# A minibinder against a fungal peptidylprolyl isomerase

The surface this binder covers on a fungal peptidylprolyl isomerase includes a pocket lined with aromatic side chains, a neighbouring strand with exposed isoleucines, and loops rich in charged residues. The 65-residue binder starts with its N-terminal loop at the pocket and its third helix against the strand. All structures and binding outcomes here are computed, and none is a laboratory measurement.

Target sequence: MVNLTIEYLRHGDGVFFPKPGDAVKIHYTGKLQSGLVFDSSVERNDAFIMIIGRGRAIRGWEEAILQISLGSKVLLTVPPELAYGSRGFPPHIPPNATLLFEVELLELNGLGYTDPISTVGNGSHA

Starting binder sequence: LFFSGLKSNKDVYDFAKKNGIPLDIDFESFKKAMKKHNPDLKSFDDKEMKVMYDMLKKYAKKEQQ

The two are predicted to dock like this:
């Protein structure tokens, strides 16, 4: 059994964190452990907006998004207990599936993120 | 996520069109119409419905260019 884990692919501003009742704008890609993509806002080029803390998303999302700051890009590993459980969600989510989500918090209550490193125009790497 | 099946601006727009919901609809009528056609939205509050309403209006504007 795997607990919910949050691995940072890119850190956000470390300042603005979602609270219950906030509107969050996100890009996400959801995969089964097999690598099968079952849903992606990135593939649709259509970022998703929701009110966090209303129980509208799986529990793993409701818990994880409150812990990341504006501009974070994370890989979530969501156990079935915090996702769709033993029932799954046909046709794409089988029973007892651990889900992988790449999630990027793009806006918080309409406030967008500008990566400070990107804004200096630096394309070189250390 | 999936709870309403409405995961994008396009999903909201497509749902509205499929169910004959006018794209120039006012917010109060939008709330009633969406909840009529998708019972999973019955517990959604006005802030949540406003997000969906804005999705509809944004995509309708995009379709008109």
């Amino acid at each position: 059994m795997v607990n919910l884990t949050i691995e940072y692919l890119r850190h956000g501003d470390g300042v603005f964190f979602p609270k219950p009742g906030d509107a969050v704008k996100i890009h996400y890609t959801g995969k089964l452990q097999s690598g099968l993509v079952f849903d992606s806002s990135v593939e649709r080029n259509d970022a998703f907006i929701m009110i966090i803390g209303r129980g509208r998303a799986i529990r793993g999302w409701e818990e994880a998004i409150l812990q990341i700051s504006l501009g974070s890009k994370v890989l979530l590993t969501v156990p079935p207990e915090l996702a769709y459980g033993s029932r799954g969600f046909p046709p794409h989510i089988p029973p007892n599936a651990t889900l992988l989500f790449e999630v990027e918090l793009l806006e918080l209550n309409g406030l967008g993120y500008t990566d400070p490193i990107s804004t200096v125009g630096n394309g070189s790497h250390a | 996520l999936f709870f309403s099946g409405l995961k994008s601006n396009k999903d909201v727009y497509d749902f509205a069109k499929k169910n004959g919901i006018p794209l120039d609809i006012d917010f109060e009528s939008f709330k009633k119409a969406m909840k009529k056609h998708n019972p999973d939205l019955k517990s959604f509050d006005d802030k949540e419905m406003k997000v969906m309403y804005d999705m509809l209006k944004k995509y309708a504007k995009k379709e008109q260019q």

Mutations are always in the binder. Residues in three-letter form belong to the target unless marked as the binder's.

## The approach to helix 3

Trial 1 changes aspartate 45, a loop residue salt-bridged to Arg54, to serine. The variant is predicted to bind worse. Serine hardly reaches Arg54, and although the binder's Glu48 picks up a bridge to that arginine, it apparently cannot replace the lost charge.

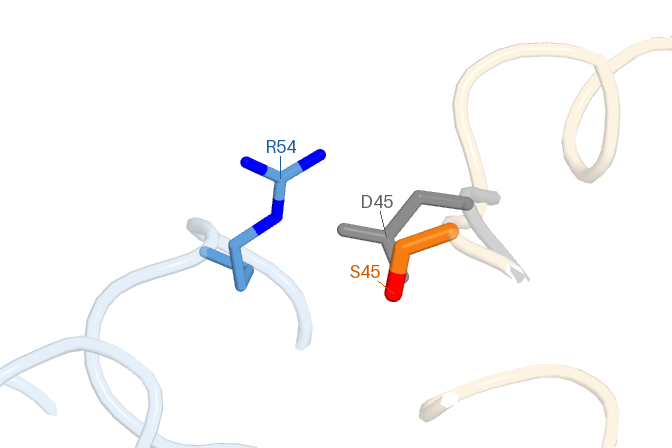
Aspartate 45 to serine beside Arg54, with the old side chain gray, the new one orange and target residues blue. Only one of the repeated predictions is pictured each time, with dashes for its possible hydrogen bonds; the text goes by what most predictions agree on, which may be fewer bonds.

Trial 2 mutates lysine 47 to glutamate in helix 3, where the lysine hydrogen-bonds to the Gly21 backbone and rests on Ile51. Predicted affinity is lower. Glutamate trades both contacts for a salt bridge with Arg54, and the binder's Phe3 leaves Ile58. The new bridge may add little because the binder's Asp45 already serves that arginine.

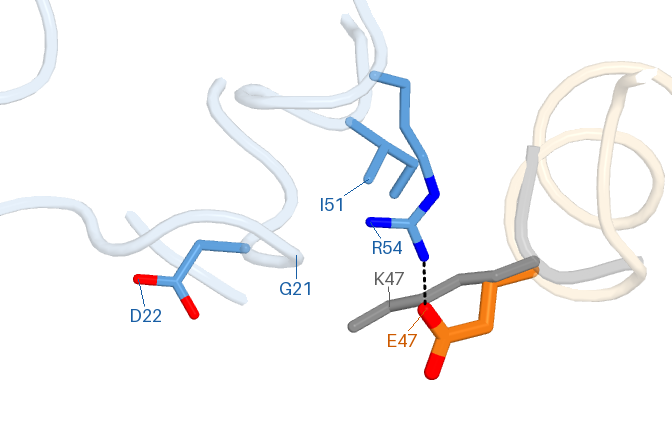
Lysine 47 to glutamate, with Gly21, Asp22, Ile51 and Arg54.

## The N-terminal loop and the aromatic pocket

Trial 3 changes leucine 1, which sits against Ile58, Trp61 and Phe101, to methionine. This is predicted to be neutral. Methionine keeps those contacts, reaches Tyr28 and makes backbone hydrogen bonds to Ile58 and Tyr84, while the binder's Phe3 loses Ile58. The pocket seems to accept either greasy side chain.

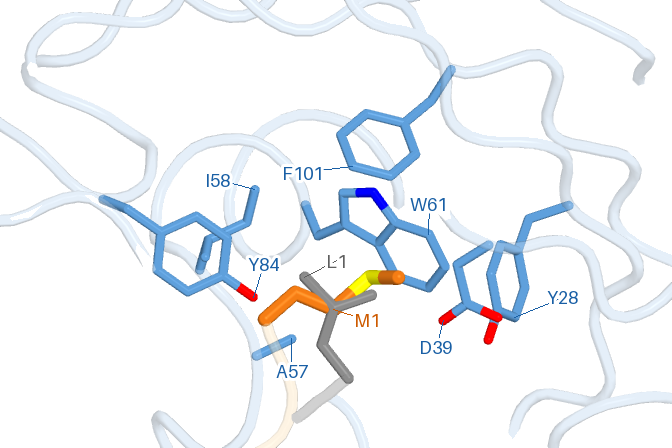
Leucine 1 to methionine among Tyr28, Ile58, Trp61, Tyr84 and Phe101.

Trial 4 pairs leucine 1 to isoleucine, in the same pocket, with methionine 55 to alanine, where helix 3 meets Ile49. The design ranks about level with the start. Isoleucine holds Trp61 and Phe101 and exchanges Ile58 for a backbone hydrogen bond to Tyr84. Alanine makes no lasting contact, suggesting that methionine 55 is dispensable.

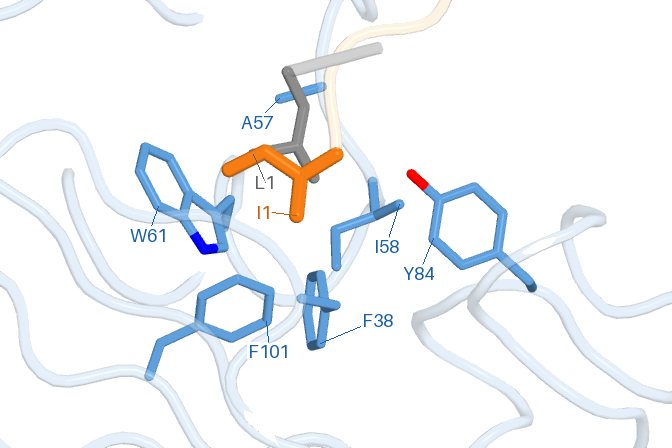
Leucine 1 to isoleucine, with Ile58, Trp61, Tyr84 and Phe101.

Trial 5 combines leucine 1 to proline, again at Ile58, Trp61 and Phe101, with leucine 6 to phenylalanine, at a position that only grazes Phe48. The pair is predicted to bind better and becomes the best design so far. Proline keeps the pocket contacts, adds Tyr28 and hydrogen-bonds backbone to backbone with Ile58, while phenylalanine still only grazes Phe48. A rigid ring plausibly suits an enzyme that acts on proline, but methionine made similar contacts without a gain, and neither mutation is tried alone.

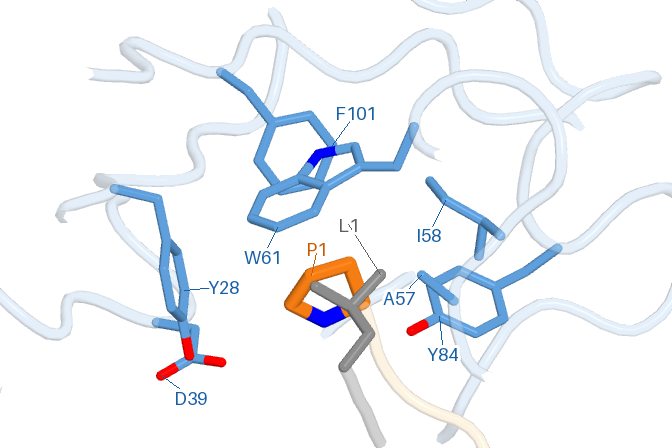
Leucine 1 to proline among Tyr28, Ile58, Trp61, Tyr84 and Phe101.

Trial 6 introduces phenylalanine 2 to tryptophan, asparagine 9 to tyrosine and aspartate 45 to glutamate. The phenylalanine nestles among Tyr28, Phe48, Met50, Ala57 and Trp61, the asparagine hydrogen-bonds to Asp46 from helix 1, and the aspartate pairs with Arg54. A large predicted loss follows. Tryptophan moves out to Tyr84 and Phe89, tyrosine leaves Asp46 for Phe48 and Ile49, and glutamate keeps its bridge. The binder's Phe3 and Lys7 also lose contacts, so the added bulk may displace the loop.

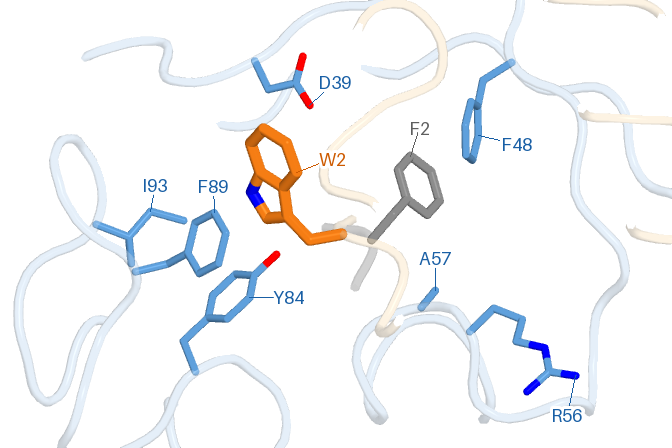
Phenylalanine 2 to tryptophan, with Phe48, Ala57, Tyr84 and Phe89.

Trial 7 changes phenylalanine 3, which lies over Arg56, Ala57, Ile58 and Tyr84, to glutamine. Predicted affinity is essentially unchanged. Glutamine loses Ile58 and Tyr84 but keeps the other two and the existing backbone hydrogen bond with Arg56, so the ring appears unnecessary.

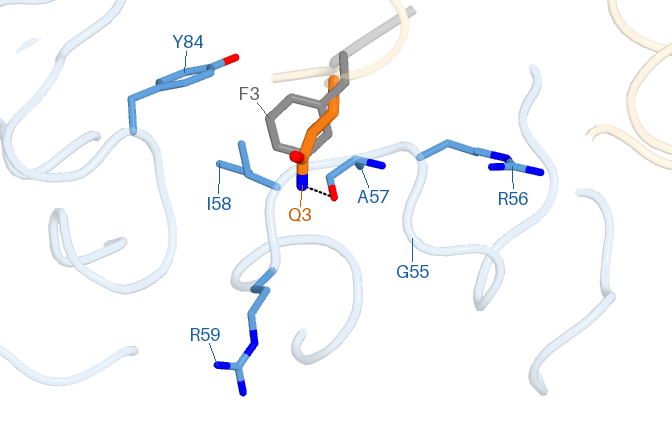
Phenylalanine 3 to glutamine, with Arg56, Ala57, Ile58 and Tyr84.

Trial 8 repeats phenylalanine 3 to glutamine over the Arg56 loop, adding phenylalanine 2 to valine in the pocket and asparagine 9 to serine at Asp46. The result ranks far higher, and all three mutations are carried forward. Valine touches Phe48 and makes a backbone hydrogen bond to Tyr84, while serine preserves the bonds to Asp46. Glutamine now hydrogen-bonds to the backbone of Gly55 and Ala57, and the binder's Ser4 gains a backbone bond with Arg56, although its Pro1 no longer presses on Ile58. Smaller side chains may let the loop settle against the target's backbone. Glutamine alone was neutral, so the gain seems to need one or both companions.

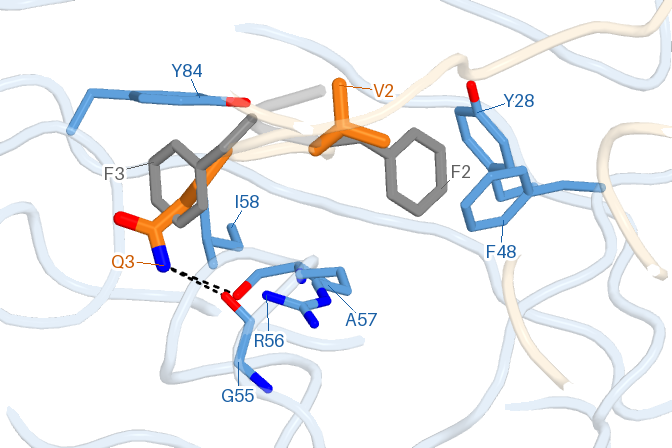
Phenylalanine 2 to valine and phenylalanine 3 to glutamine, with Phe48, Gly55, Arg56, Ala57 and Tyr84.

## The pocket rim and the arginine loop

Trial 9 makes lysine 7 to arginine and lysine 50 to glutamine. Lysine 7 bridges to Asp39 and makes a backbone hydrogen bond to Arg44, despite their like charges, while lysine 50 has no steady partner. The predicted effect is neutral. Arginine reproduces the lysine's contacts and glutamine stays free, suggesting that either positive side chain serves Asp39.

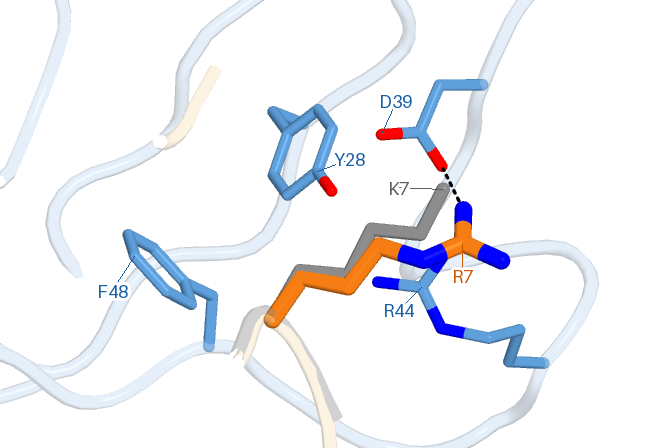
Lysine 7 to arginine, with Asp39, Arg44 and Phe48.

Trial 10 combines serine 4 to leucine with glutamate 48 to glutamine. The serine bonds to Arg56 through its backbone, and the glutamate lies on Ile51 and bridges to both Arg54 and Arg56. This design is predicted to bind far worse. Leucine keeps the backbone bond and glutamine stays on Ile51 and Arg54, but the bridges vanish, as do the hydrogen bonds from the binder's Ser43 to Arg56. Losing the charge is the likeliest cause, though leucine may contribute.

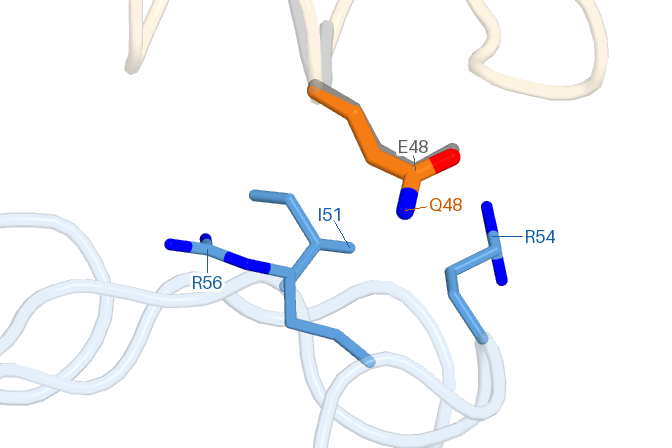
Glutamate 48 to glutamine, with Ile51, Arg54 and Arg56.

Trial 11 brings proline 1 to lysine, glutamine 3 to isoleucine and lysine 58 to arginine. Proline occupies the pocket, glutamine bonds to the Gly55 and Ala57 backbone, and lysine 58 has no steady contact. The variant ranks far lower. The new lysine lies out by Tyr84 and Phe89, isoleucine turns toward Phe48, Arg56 and Trp61, and arginine merely brushes Ile49. The loop probably rearranges because a charge suits the pocket poorly and isoleucine's side chain cannot hydrogen-bond.

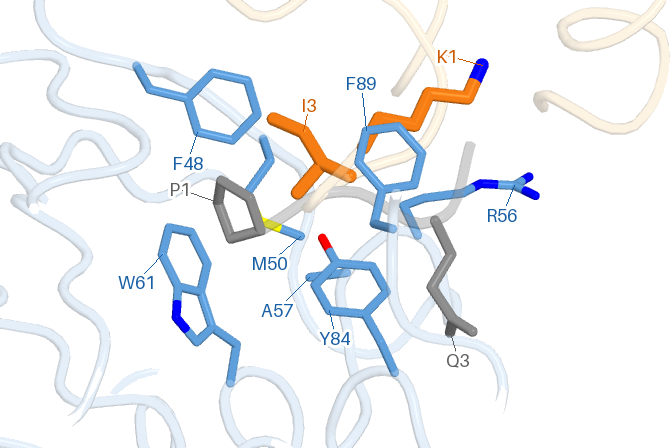
Proline 1 to lysine and glutamine 3 to isoleucine, with Phe48, Arg56, Trp61, Tyr84 and Phe89.

Trial 12 changes serine 4, backbone-bonded to Arg56, to glutamine. The design is predicted to bind about as well as before. Glutamine keeps that bond and adds another to Arg56, so the main chain may be what counts here.

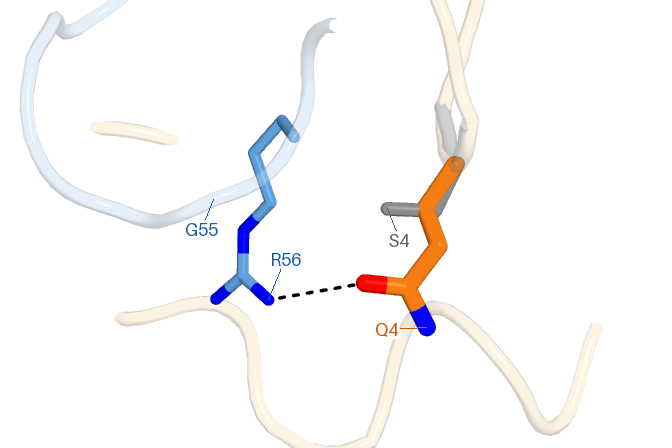
Serine 4 to glutamine, with Gly55 and Arg56.

## Helix 3 and its neighbouring contacts

Trial 13 mutates aspartate 45, the partner of Arg54, to glutamine, and valine 51, seated on Ile49 and Ile51, to tryptophan. Predicted affinity is much lower. Glutamine loses the bridge. Tryptophan spreads onto Ala23 and Met50 as well, but the binder's Gln3, Lys7 and Glu48 each give up contact. The missing charge probably hurts, as in trial 1, and the large ring may also shift the binder.

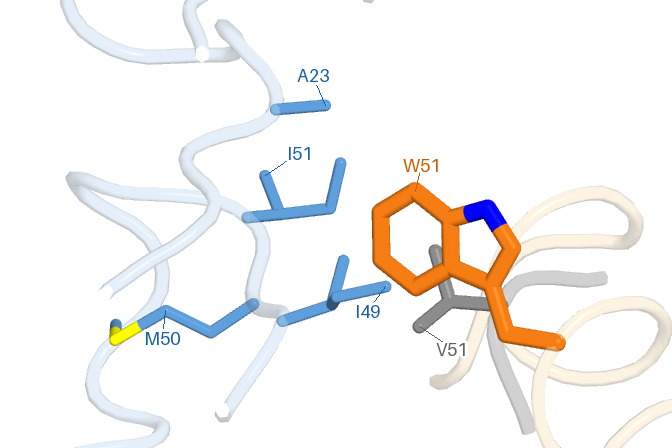
Valine 51 to tryptophan, with Ala23, Ile49, Met50 and Ile51.

Trial 14 joins phenylalanine 6 to leucine, at the fringe of Phe48, with glutamate 48 to alanine, at the bridges to Arg54 and Arg56. The combination is predicted to be strongly deleterious. The binder cannot be placed reliably, so its new contacts are unknown. Leucine 6 was tolerated in the starting design, which casts suspicion on the loss of glutamate.

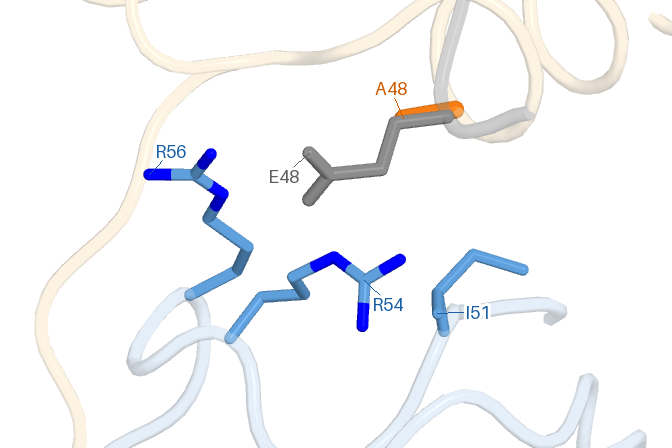
Glutamate 48 to alanine, laid onto the earlier design's pose, with Ile51, Arg54 and Arg56.

Trial 15 changes tyrosine 59, a helix 3 residue with no steady target contact, to glutamine. This gives a predicted gain and is kept in the best design so far. Glutamine has no steady contact either, but the binder's neighbouring Lys58 now bridges to Asp46. The benefit may therefore be indirect, through a small adjustment of the helix.

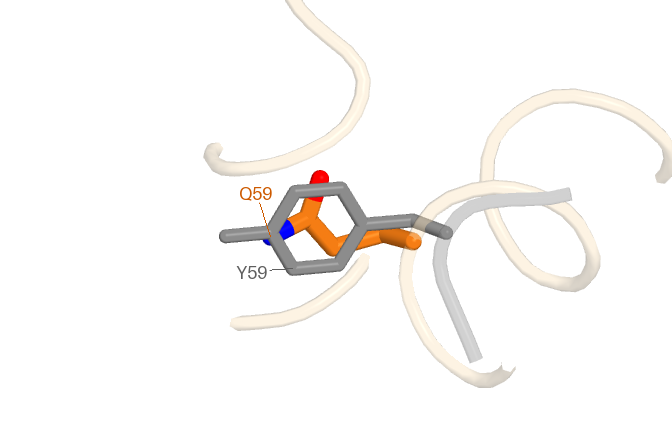
Tyrosine 59 to glutamine, with no target residue close enough to draw.

Trial 16 mutates serine 43 to arginine in the loop before helix 3, where both serine's backbone and its side chain hydrogen-bond to Arg56. The ranking stays about the same. Arginine retains only the backbone bond, which suggests that the hydroxyl is optional.

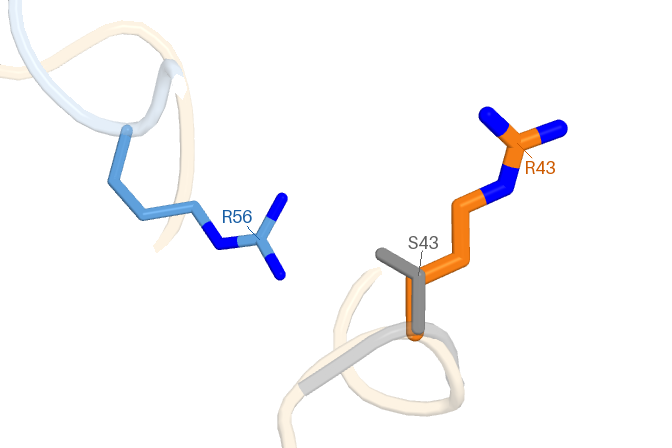
Serine 43 to arginine beside Arg56.

Trial 17 changes lysine 62, which just skims Asn45 from late in helix 3, to glycine. It is predicted to bind worse. Glycine has no lasting contact, but so faint a lost interaction hardly explains the result. Glycine's flexibility may loosen the helix end.

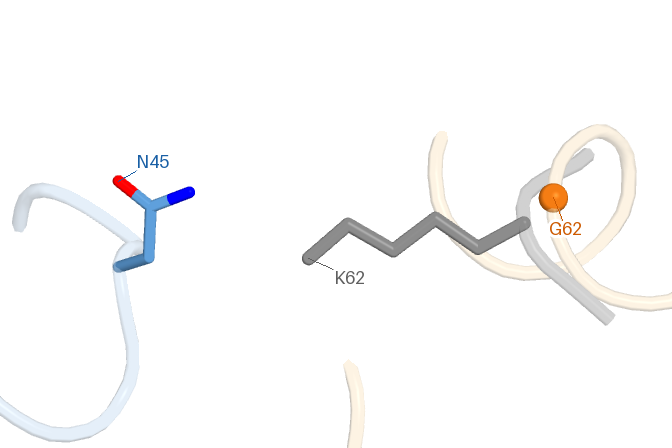
Lysine 62 to glycine near Asn45.

Trial 18 reverses two charges: lysine 7 to glutamate, at the bridge to Asp39, and glutamate 48 to lysine, at the bridges to Arg54 and Arg56. The design ranks far lower, and no dependable binding position emerges. In the earlier arrangement, each new side chain would face its own charge, so repulsion at either site or both is a likely cause.

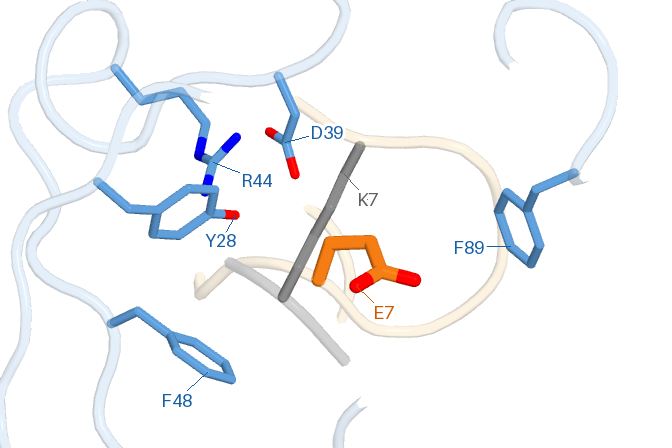
Lysine 7 to glutamate, laid onto the earlier design's pose, with Asp39, Arg44 and Phe48.

## The whole interface

The best design overall comes from trial 15. It carries leucine 1 to proline, phenylalanine 2 to valine, phenylalanine 3 to glutamine, leucine 6 to phenylalanine, asparagine 9 to serine and tyrosine 59 to glutamine. It is predicted to bind far better than the start, with a confidently modelled interface.

Final binder sequence: PVQSGFKSSKDVYDFAKKNGIPLDIDFESFKKAMKKHNPDLKSFDDKEMKVMYDMLKKQAKKEQQ

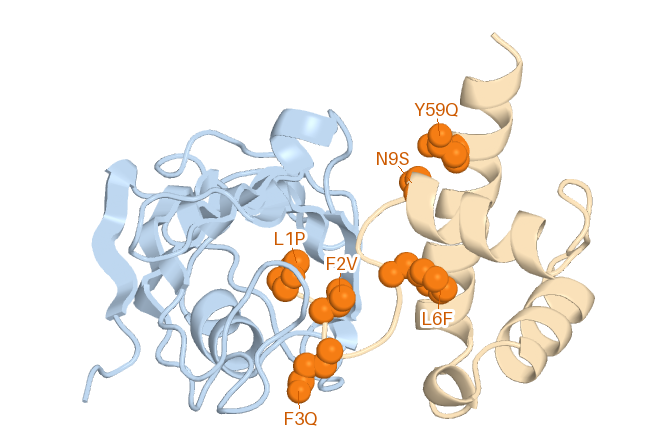
The final complex, with the target pale blue, the binder pale orange and side chains that differ from the start as orange spheres.

At the pocket formed by Tyr28, Trp61 and Phe101, the predictions favor a nonpolar residue at binder position 1, with proline in the best design. They favor a compact valine at position 2 together with glutamine at 3 and serine at 9, an arrangement that bonds the binder to the target's backbone from Gly55 to Ile58 and to Asp46.

Around the pocket, the predictions favor complementary charges: acids at binder positions 45 and 48 for Arg54 and Arg56, lysine or arginine at 7 for Asp39, and lysine at 58 for Asp46. Along Ile49 and Ile51, they support keeping lysine 47 and the small, nonpolar valine 51, with glutamine further along at 59. Positions 4, 43, 50 and 55 appear more forgiving.

The predictions disfavor removing either acid, or placing glutamate at 47 or glycine at 62. Lysine at 1, glutamate at 7 and tryptophan at 2 or 51 also occur in much lower-ranked designs, though always alongside other mutations.